The target is a bacterial lipoyl-binding domain-containing protein.

Target sequence: MAAPSDRRYTRTHVWARRGDNGDVQVGLTHVPGTYLGEAVYVELPPLDAEVAIGEPVGLIESSSAVCEVVAPVSGIIVEINPAAEHSPETITADPYGEGWLLMVRPAAPAELDSLLTCEEYERLAG

Starting nanobody, numbered sequentially along the chain: EVQLVESGGGLVQPGGSLRLSCAASGRTSSTSKYGWFRQAPGKGRELVASIRTSSGDTYYPDSVEGRFTISRDNAKRMVYLQMNSLRAEDTAVYYCAATAYERGTLKGIYWGQGTQVTVSS

The two are predicted to dock like this:
């Protein structure tokens, strides 16, 4: 329920966490799960695709609703979570852990610092 | 920007086979993935097969693995779903879907209107 303090957030319910090698792990917060329920389909960009902050790059669909995944940082997709295709329910069941979506090699590392802290996000999300 | 039309549905006995077709038109050059979904009355939509256009990689959930095969004919802009060893629980409306990307930007997901498959003795 509470947003972890180790990562940054967007207004579109996406989290981004910098790893030790500088690549950025990306996933959804717990908020989309409150209206999606169990995810049944996930669409994510291909490996090596170039993404731009603020652009839609993926989609999570349930029987009742759809959530777009909006890129939190610009860069190159270097990894896609295999569980997204094979076990899409994980995305809503464990959004901050095993339900991660993408790894991005950032083109502009400073973009991450411009995102919301967990406290700012929690005020936004209520 | 992509239009999809499914065909090939119908009534079939358990153990039988059907081949569904999906004709794609419009701006198909940016399509990164085709998929087949199904929806039974009162249930959620379920992915049953997908194929990536760049690699040809396919995916099937356990419920249909070994029985269903997705394929495509790029020259004809056709996507197929071969369904073998059909069971009553495969009864559903089947939808073709296409996902379009330009670089890493999702441009859209396009759906057909669906074709009914009924497995009944």
């Amino acid at each position: 329920m509470a947003a972890p303090s180790d990562r940054r957030y967007t207004r579109t319910h996406v989290w981004a966490r910098r790893g030790d090698n500088g690549d950025v792990q990306v996933g959804l917060t717990h908020v989309p799960g409150t209206y999606l329920g169990e995810a049944v389909y996930v669409e994510l960009p291909p490996l090596d695709a170039e993404v731009a902050i603020g652009e839609p790059v993926g989609l999570i669909e349930s029987s009742s609703a759809v959530c777009e995944v909006v890129a939190p940082v610009s860069g190159i997709i270097v990894e896609i979570n295999p569980a997204a295709e094979h076990s899409p329910e994980t995305i809503t069941a464990d959004p901050y852990g095993e339900g991660w979506l993408l790894m991005v090699r950032p083109a502009a590392p400073a973009e991450l610092d411009s995102l919301l802290t967990c406290e700012e996000y929690e005020r936004l999300a209520g | 920007e992509v239009q999809l039309v499914e065909s090939g549905g119908g009534l079939v006995q358990p153990g039988g086979s059907l081949r569904l077709s999906c004709a794609a038109s419009g701006r198909t050059s940016s399509t990164s993935k085709y998929g087949w979904f199904r929806q039974a009355p009162g249930k959620g939509r379920e992915l049953v097969a997908s194929i990536r256009t760049s690699s040809g990689d396919t995916y099937y959930p356990d419920s249909v693995e070994g029985r269903f095969t997705i394929s495509r004919d790029n020259a004809k802009r056709m996507v197929y779903l071969q369904m073998n060893s059909l069971r009553a629980e495969d009864t559903a409306v089947y939808y073709c879907a296409a996902t379009a990307y330009e670089r890493g930007t999702l441009k859209g997901i396009y759906w057909g209107q669906g074709t009914q498959v009924t497995v009944s003795s």

Every structure and outcome here is computed rather than measured, with binding judged by how the modelled interface scores.

## Step 1: Positions 101 and 103

What happens when the binder's CDR3 loop takes Tyr101Arg and Arg103Lys together? Predicted affinity rises sharply, and the pair becomes part of the working design.

Tyr101 lies against the target's Glu43, Leu44, Pro45, Pro46 and Val57, and hydrogen-bonds to the backbone of Leu44 and Val57. Arg101 keeps those backbone bonds and the Pro45 contact, trading the remaining packing for a salt bridge with Glu43. Lys103 preserves the salt bridge Arg103 makes with the target's Glu50 and also rests against that residue. A new positive charge on an acidic surface is a plausible source of the gain, but neither replacement can be credited alone.

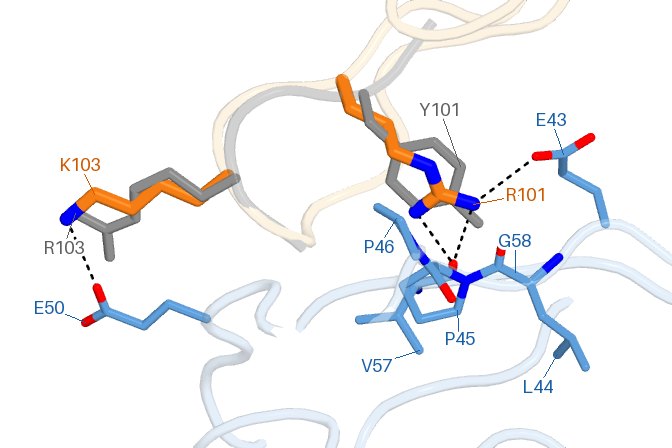
Tyr101Arg and Arg103Lys near the target's Glu43, Leu44, Glu50 and Val57, with old side chains in gray, new ones in orange and target residues in blue. Here and below, any dashes link polar atoms that lie close in one sampled model; only those that persist from model to model count as bonds in the text.

## Step 2: Position 103

How does the working design respond to Lys103Tyr in CDR3? Computed binding goes down steeply, so Lys103 stays.

Lysine offers the target's Glu50 both a flexible chain to lie against and an opposite charge. The neutral tyrosine only grazes Glu50. Since arginine and lysine both form a salt bridge here, the missing charge probably accounts for much of the loss.

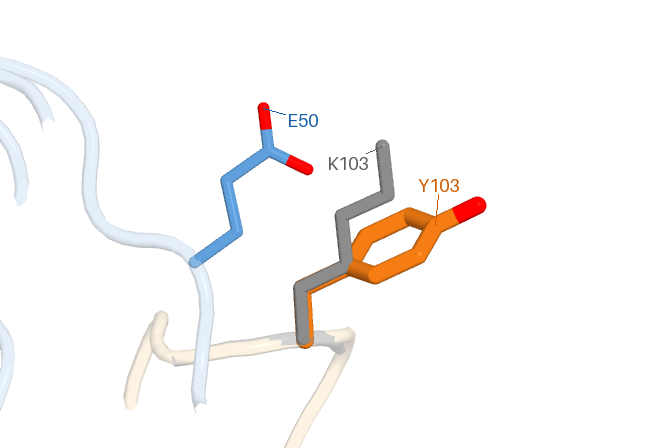
Lys103Tyr beside the target's Glu50.

## Step 3: Position 104

What does Gly104Glu, one residue further along CDR3, do? The variant scores far below the working design and is set aside.

Gly104 makes a backbone-to-backbone hydrogen bond with the target's Glu50, which requires the two chains to come close. With glutamate, the model finds no reliable binding arrangement, so new contacts cannot be read. The side chain may crowd this close approach, and its negative charge could also repel Glu50.

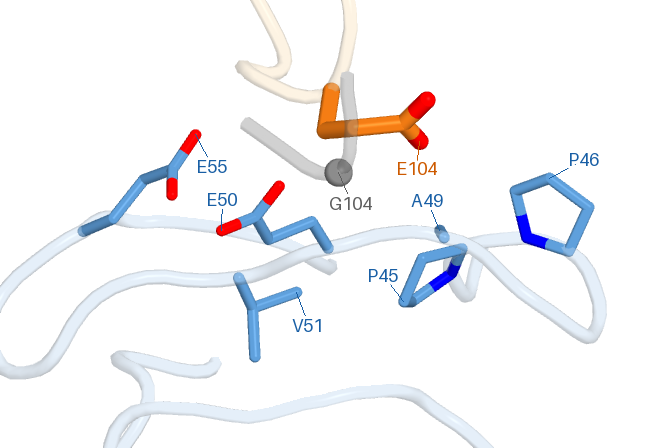
Gly104Glu among the target's Pro46, Ala49, Glu50 and Glu55.

## Step 4: Position 104

How does an uncharged replacement, Gly104Leu, fare? Predicted affinity again falls a long way, and glycine is retained.

The complex with Gly104 bonded to the backbone of the target's Glu50 gives way to an uncertain placement. Leucine has no charge, so repulsion cannot explain both results. More likely, the loop needs glycine's small size or its freedom to adopt backbone angles that strain other residues.

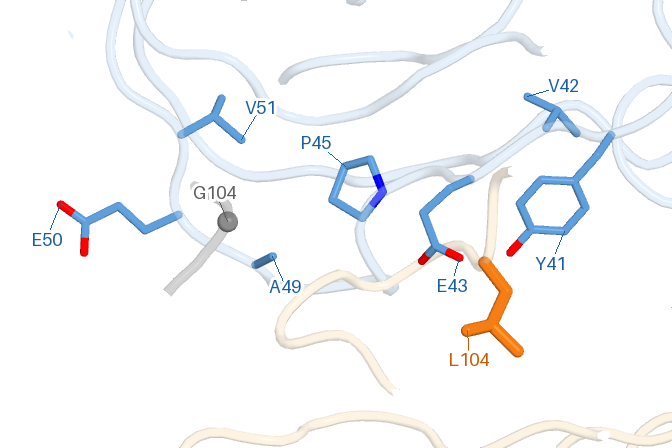
Gly104Leu laid onto the working design's pose, near the target's Pro45, Ala49, Glu50 and Val51.

## Step 5: Position 105

What follows from Thr105Ile in CDR3? Computed binding drops heavily, and the replacement is not kept.

In the working design, Thr105 sits against the target's Glu55, and Ile105 does the same, so the contacts do not explain the drop. Isoleucine keeps threonine's branched shape but is larger and lacks the hydroxyl, which might suit an acidic neighbour less well.

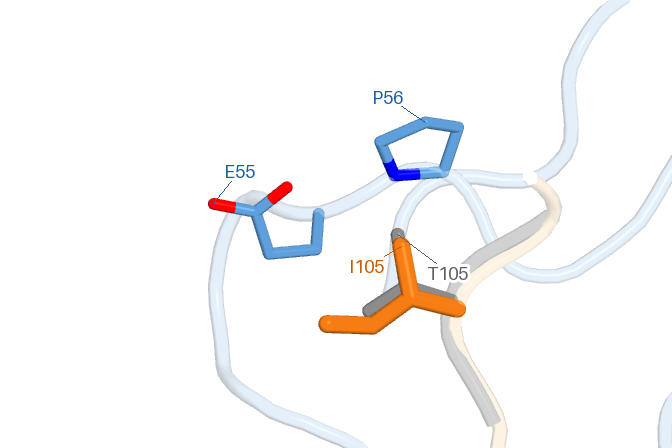
Thr105Ile beside the target's Glu55 and Pro56.

## Step 6: Position 105

What about a polar side chain at the same place, Thr105Asn? It scores below the working design, though by less than isoleucine does, and Thr105 remains.

Asn105 keeps threonine's contact with the target's Glu55 and adds hydrogen bonds to it, one involving backbone. The contacts thus look richer and leave the decline unexplained. Threonine's combination of branching and polarity may suit the loop, with each alternative supplying only one of the two.

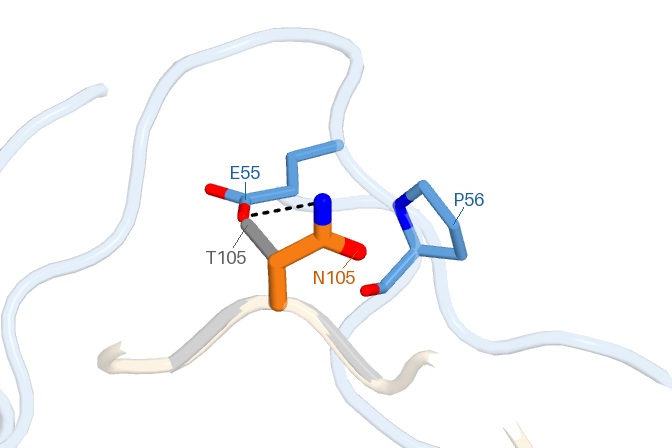
Thr105Asn with the target's Glu55 and Pro56.

## Step 7: Position 106

What is the effect of Leu106Asn in CDR3? Predicted affinity falls markedly, leaving the working design unchanged.

Leu106 hydrogen-bonds through its backbone to the backbone of the target's Pro56, while its side chain covers Val57, Gly58 and Leu59. The asparagine variant cannot be placed on the target with confidence. Asparagine resembles leucine in outline but is polar, so it probably cannot reproduce the close hydrophobic fit.

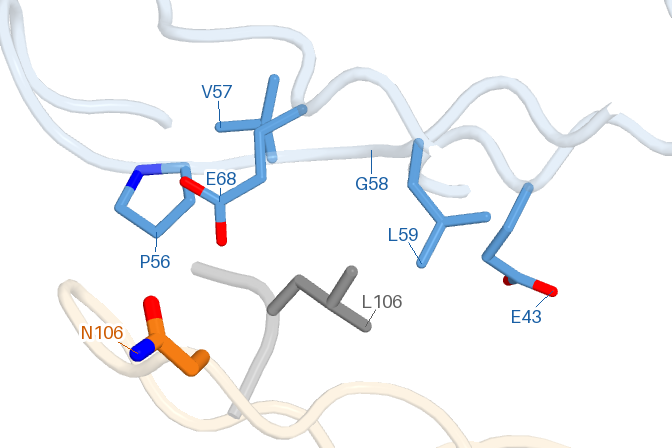
Leu106Asn superimposed on the working design's pose, by the target's Pro56, Val57, Gly58 and Leu59.

## Step 8: Positions 33 and 106

How do Lys33Arg in CDR1 and Leu106His in CDR3 perform together? The pair scores far below the working design, and neither is carried forward.

Lys33 forms a salt bridge with the target's Glu43, and Leu106 lies along Val57 to Leu59. No dependable structure of the complex emerges after the change. Arginine preserves the charge at 33, whereas histidine puts a polar ring on a nonpolar patch. That makes Leu106His the likelier cause, although the two effects cannot be separated.

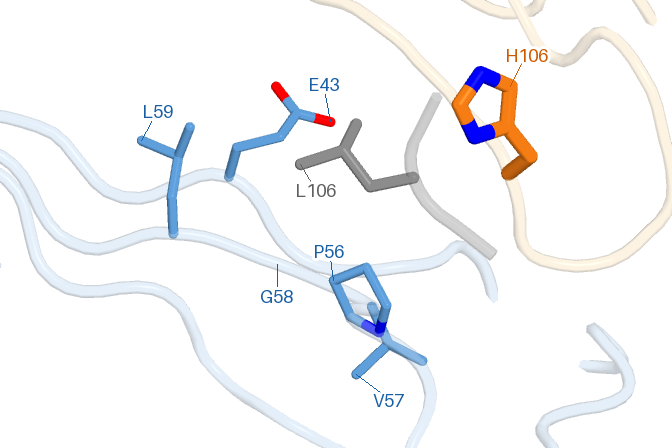
Leu106His laid onto the working design's pose, with the target's Pro56 through Leu59.

## Step 9: Position 101

What happens when Arg101Gly removes a CDR3 side chain altogether? Computed binding goes down by a wide margin, so arginine stays.

Arg101 pairs with the target's Glu43, bonds to the backbone of Leu44 and Val57, and touches Pro45. With glycine, the binder's position becomes uncertain. Glycine has nothing with which to reach these partners and may also loosen the loop, suggesting that the side chain at 101 acts as an anchor.

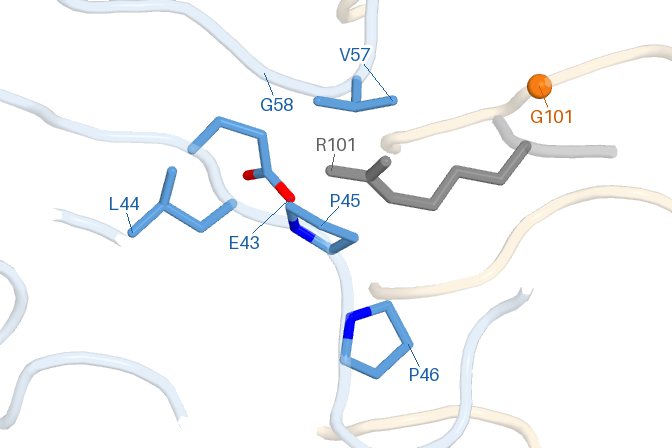
Arg101Gly placed on the working design's pose, near the target's Glu43, Leu44, Pro45 and Val57.

## Step 10: Position 101

How does a large aromatic replacement, Arg101Trp, compare? Predicted affinity falls steeply, and the working design stands.

Arginine's network with the target's Glu43, Leu44 and Val57 is not succeeded by any trustworthy arrangement. Tryptophan has bulk, but it is rigid, uncharged and has just one side-chain hydrogen-bond donor. The starting tyrosine does reach both backbone partners, so rings are not excluded as such. The site seems to need a well-placed donor, preferably with a positive charge.

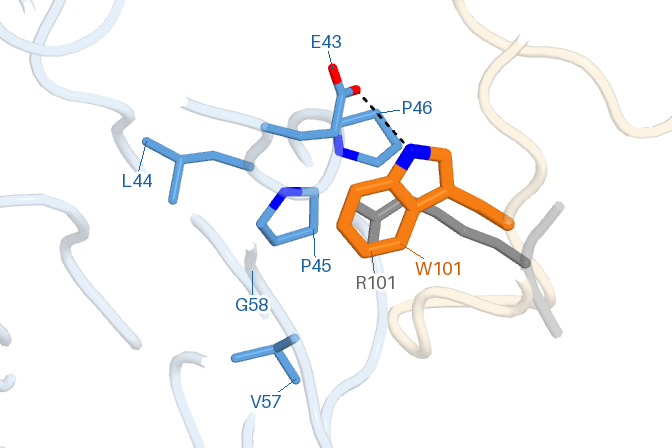
Arg101Trp among the target's Glu43, Leu44, Pro45, Pro46 and Val57.

## Step 11: Position 104

What does Gly104Tyr do to the working design? Computed binding goes down substantially, and Gly104 is kept.

Tyr104 settles against the target's Pro46, Ala49 and Glu50, but glycine's backbone hydrogen bond to Glu50 disappears. The binder's neighbouring Lys103 also loses both its salt bridge and its packing with Glu50. The ring apparently finds room at the expense of the loop's fit, so the added contact surface is a poor trade.

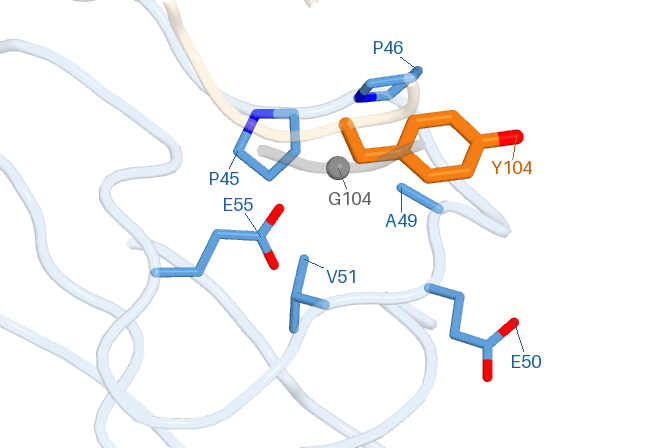
Gly104Tyr beside the target's Pro46, Ala49 and Glu50.

## Step 12: Position 104

How does a positive charge fare here, with Gly104Arg? This variant also scores far below the working design and is dropped.

Arginine could in principle pair with the target's Glu50, yet the model gives no convincing complex in place of the one with glycine's backbone bond. Acidic, aliphatic, aromatic and basic side chains have now all lowered predicted affinity. The common cause is probably limited space or backbone geometry.

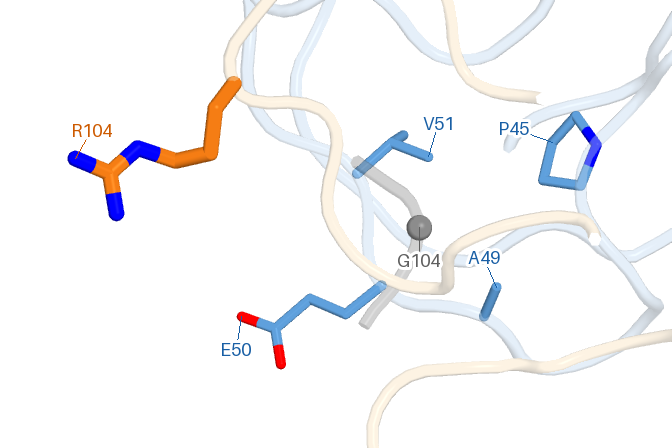
Gly104Arg overlaid on the working design's pose, near the target's Pro45, Ala49, Glu50 and Val51.

## Step 13: Position 106

What if one hydrophobic residue replaces another, as in Leu106Phe? Predicted affinity takes a large fall, and leucine remains.

Leu106 fits over the target's Val57, Gly58 and Leu59, whereas the phenylalanine variant has no well-defined placement. Being nonpolar is evidently not enough. A broad, flat ring may fit poorly where leucine's compact branch sits, perhaps also disturbing the backbone bond to the target's Pro56.

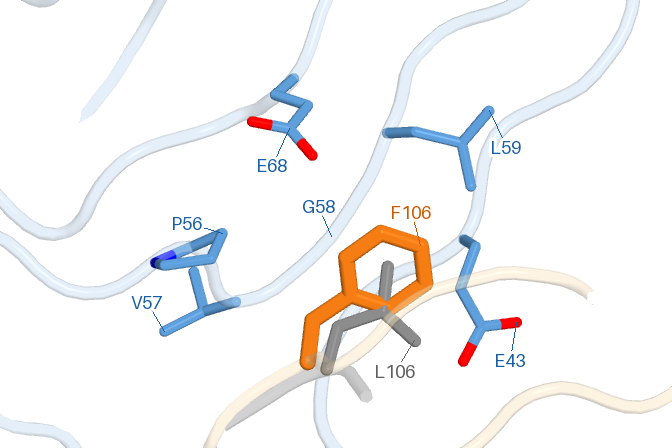
Leu106Phe next to the target's Pro56, Val57, Gly58 and Leu59.

## Step 14: Positions 106 and 109

What comes of combining Leu106Gln and Ile109Glu in CDR3? Computed binding goes down sharply, and both replacements are discarded.

Leu106 and Ile109 each touch the target's Leu59, and Ile109 also lies against Glu43. The model cannot settle on how the variant binds. Two polar side chains would dismantle this small hydrophobic cluster, and Glu109 would bring a like charge close to Glu43. Other replacements of Leu106 are damaging alone, so the cost of Ile109Glu itself is unknown.

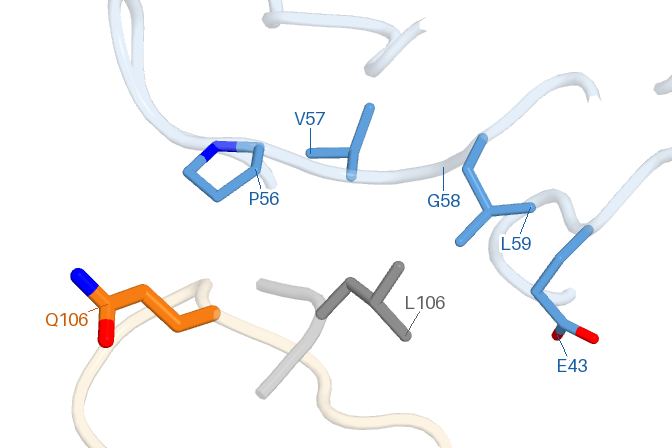
Leu106Gln laid onto the working design's pose, near the target's Glu43 and Pro56 through Leu59.

## Step 15: Positions 52 and 101

How does the binder respond to Arg52Asn in CDR2 together with Arg101Lys in CDR3? The result scores far below the working design, which keeps both arginines.

In the working design, Arg52 rests on the target's Pro46, while Arg101 links Glu43 with the backbone of Leu44 and Val57. The variant's contacts are too uncertain to interpret. Lysine keeps the charge at 101 but lacks arginine's broad, forked tip, which can bond to several partners at once. Asparagine shortens and neutralizes position 52. Either change could be responsible.

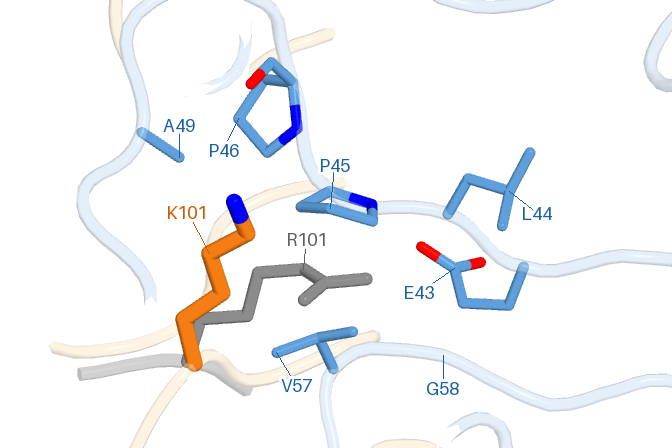
Arg101Lys superimposed on the working design's pose, among the target's Glu43, Leu44, Pro45 and Val57.

## Step 16: Position 99

What is the result of Thr99Val, near the beginning of CDR3? Predicted affinity rises, and Val99 joins the working design.

Thr99 both hydrogen-bonds to the target's Glu43 and lies against it. Valine, nearly the same shape with a methyl in place of the hydroxyl, keeps only the packing. Elsewhere, the binder's framework Leu47 gains contact with the target's Tyr41, and its CDR2 Tyr59 now touches the target's Glu85 and bonds to that residue's backbone. The lost hydrogen bond may be dispensable because Lys33 and Arg101 already pair with Glu43, and the gain may come from a small shift in how the binder sits.

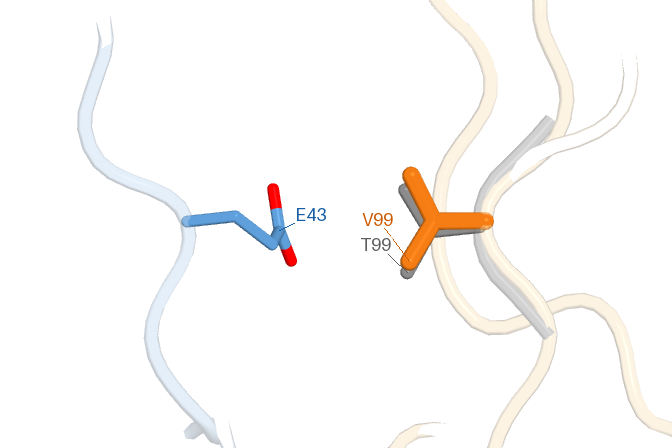
Thr99Val beside the target's Glu43.

## What this target wants

The best design overall carries Thr99Val, Tyr101Arg and Arg103Lys. It scores far above the starting nanobody, although its modelled interface is only moderately confident.

Final sequence: EVQLVESGGGLVQPGGSLRLSCAASGRTSSTSKYGWFRQAPGKGRELVASIRTSSGDTYYPDSVEGRFTISRDNAKRMVYLQMNSLRAEDTAVYYCAAVAREKGTLKGIYWGQGTQVTVSS

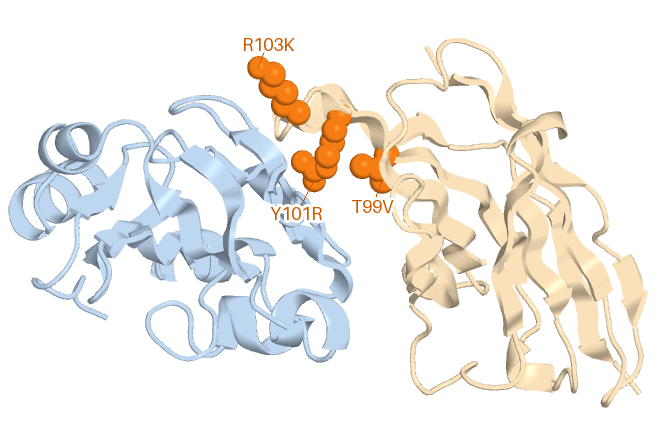
The final complex, with the target in pale blue, the binder in pale orange and the side chains that differ from the start as orange spheres.

The predictions favor a CDR3 that matches the target's acidic residues with well-placed positive charges. Arginine at 101 reaches Glu43 and the backbone of Leu44 and Val57, while a basic residue at 103 pairs with Glu50. Glycine at 104 allows close backbone contact with Glu50, threonine is preferred at 105 beside Glu55, and leucine at 106 fits over Val57 to Leu59. At 99, valine is favored over threonine.

Around this core, the binder's Lys33 and Arg45 form salt bridges with the target's Glu43 and Glu61. Its Phe37 and Leu47 meet Tyr41, Arg52 meets Pro46, Tyr59 meets Glu85 and His86, and Ile109 meets Leu59. None of these binder positions is tested alone, so their preferences are less certain.

The predictions argue against glycine or tryptophan at 101, losing the charge at 103, adding a sizeable side chain at 104, isoleucine or asparagine at 105, and polar or aromatic residues at 106. Extra hydrogen bonds or contact surface do not by themselves raise computed binding, which appears to depend on preserving the loop's fit.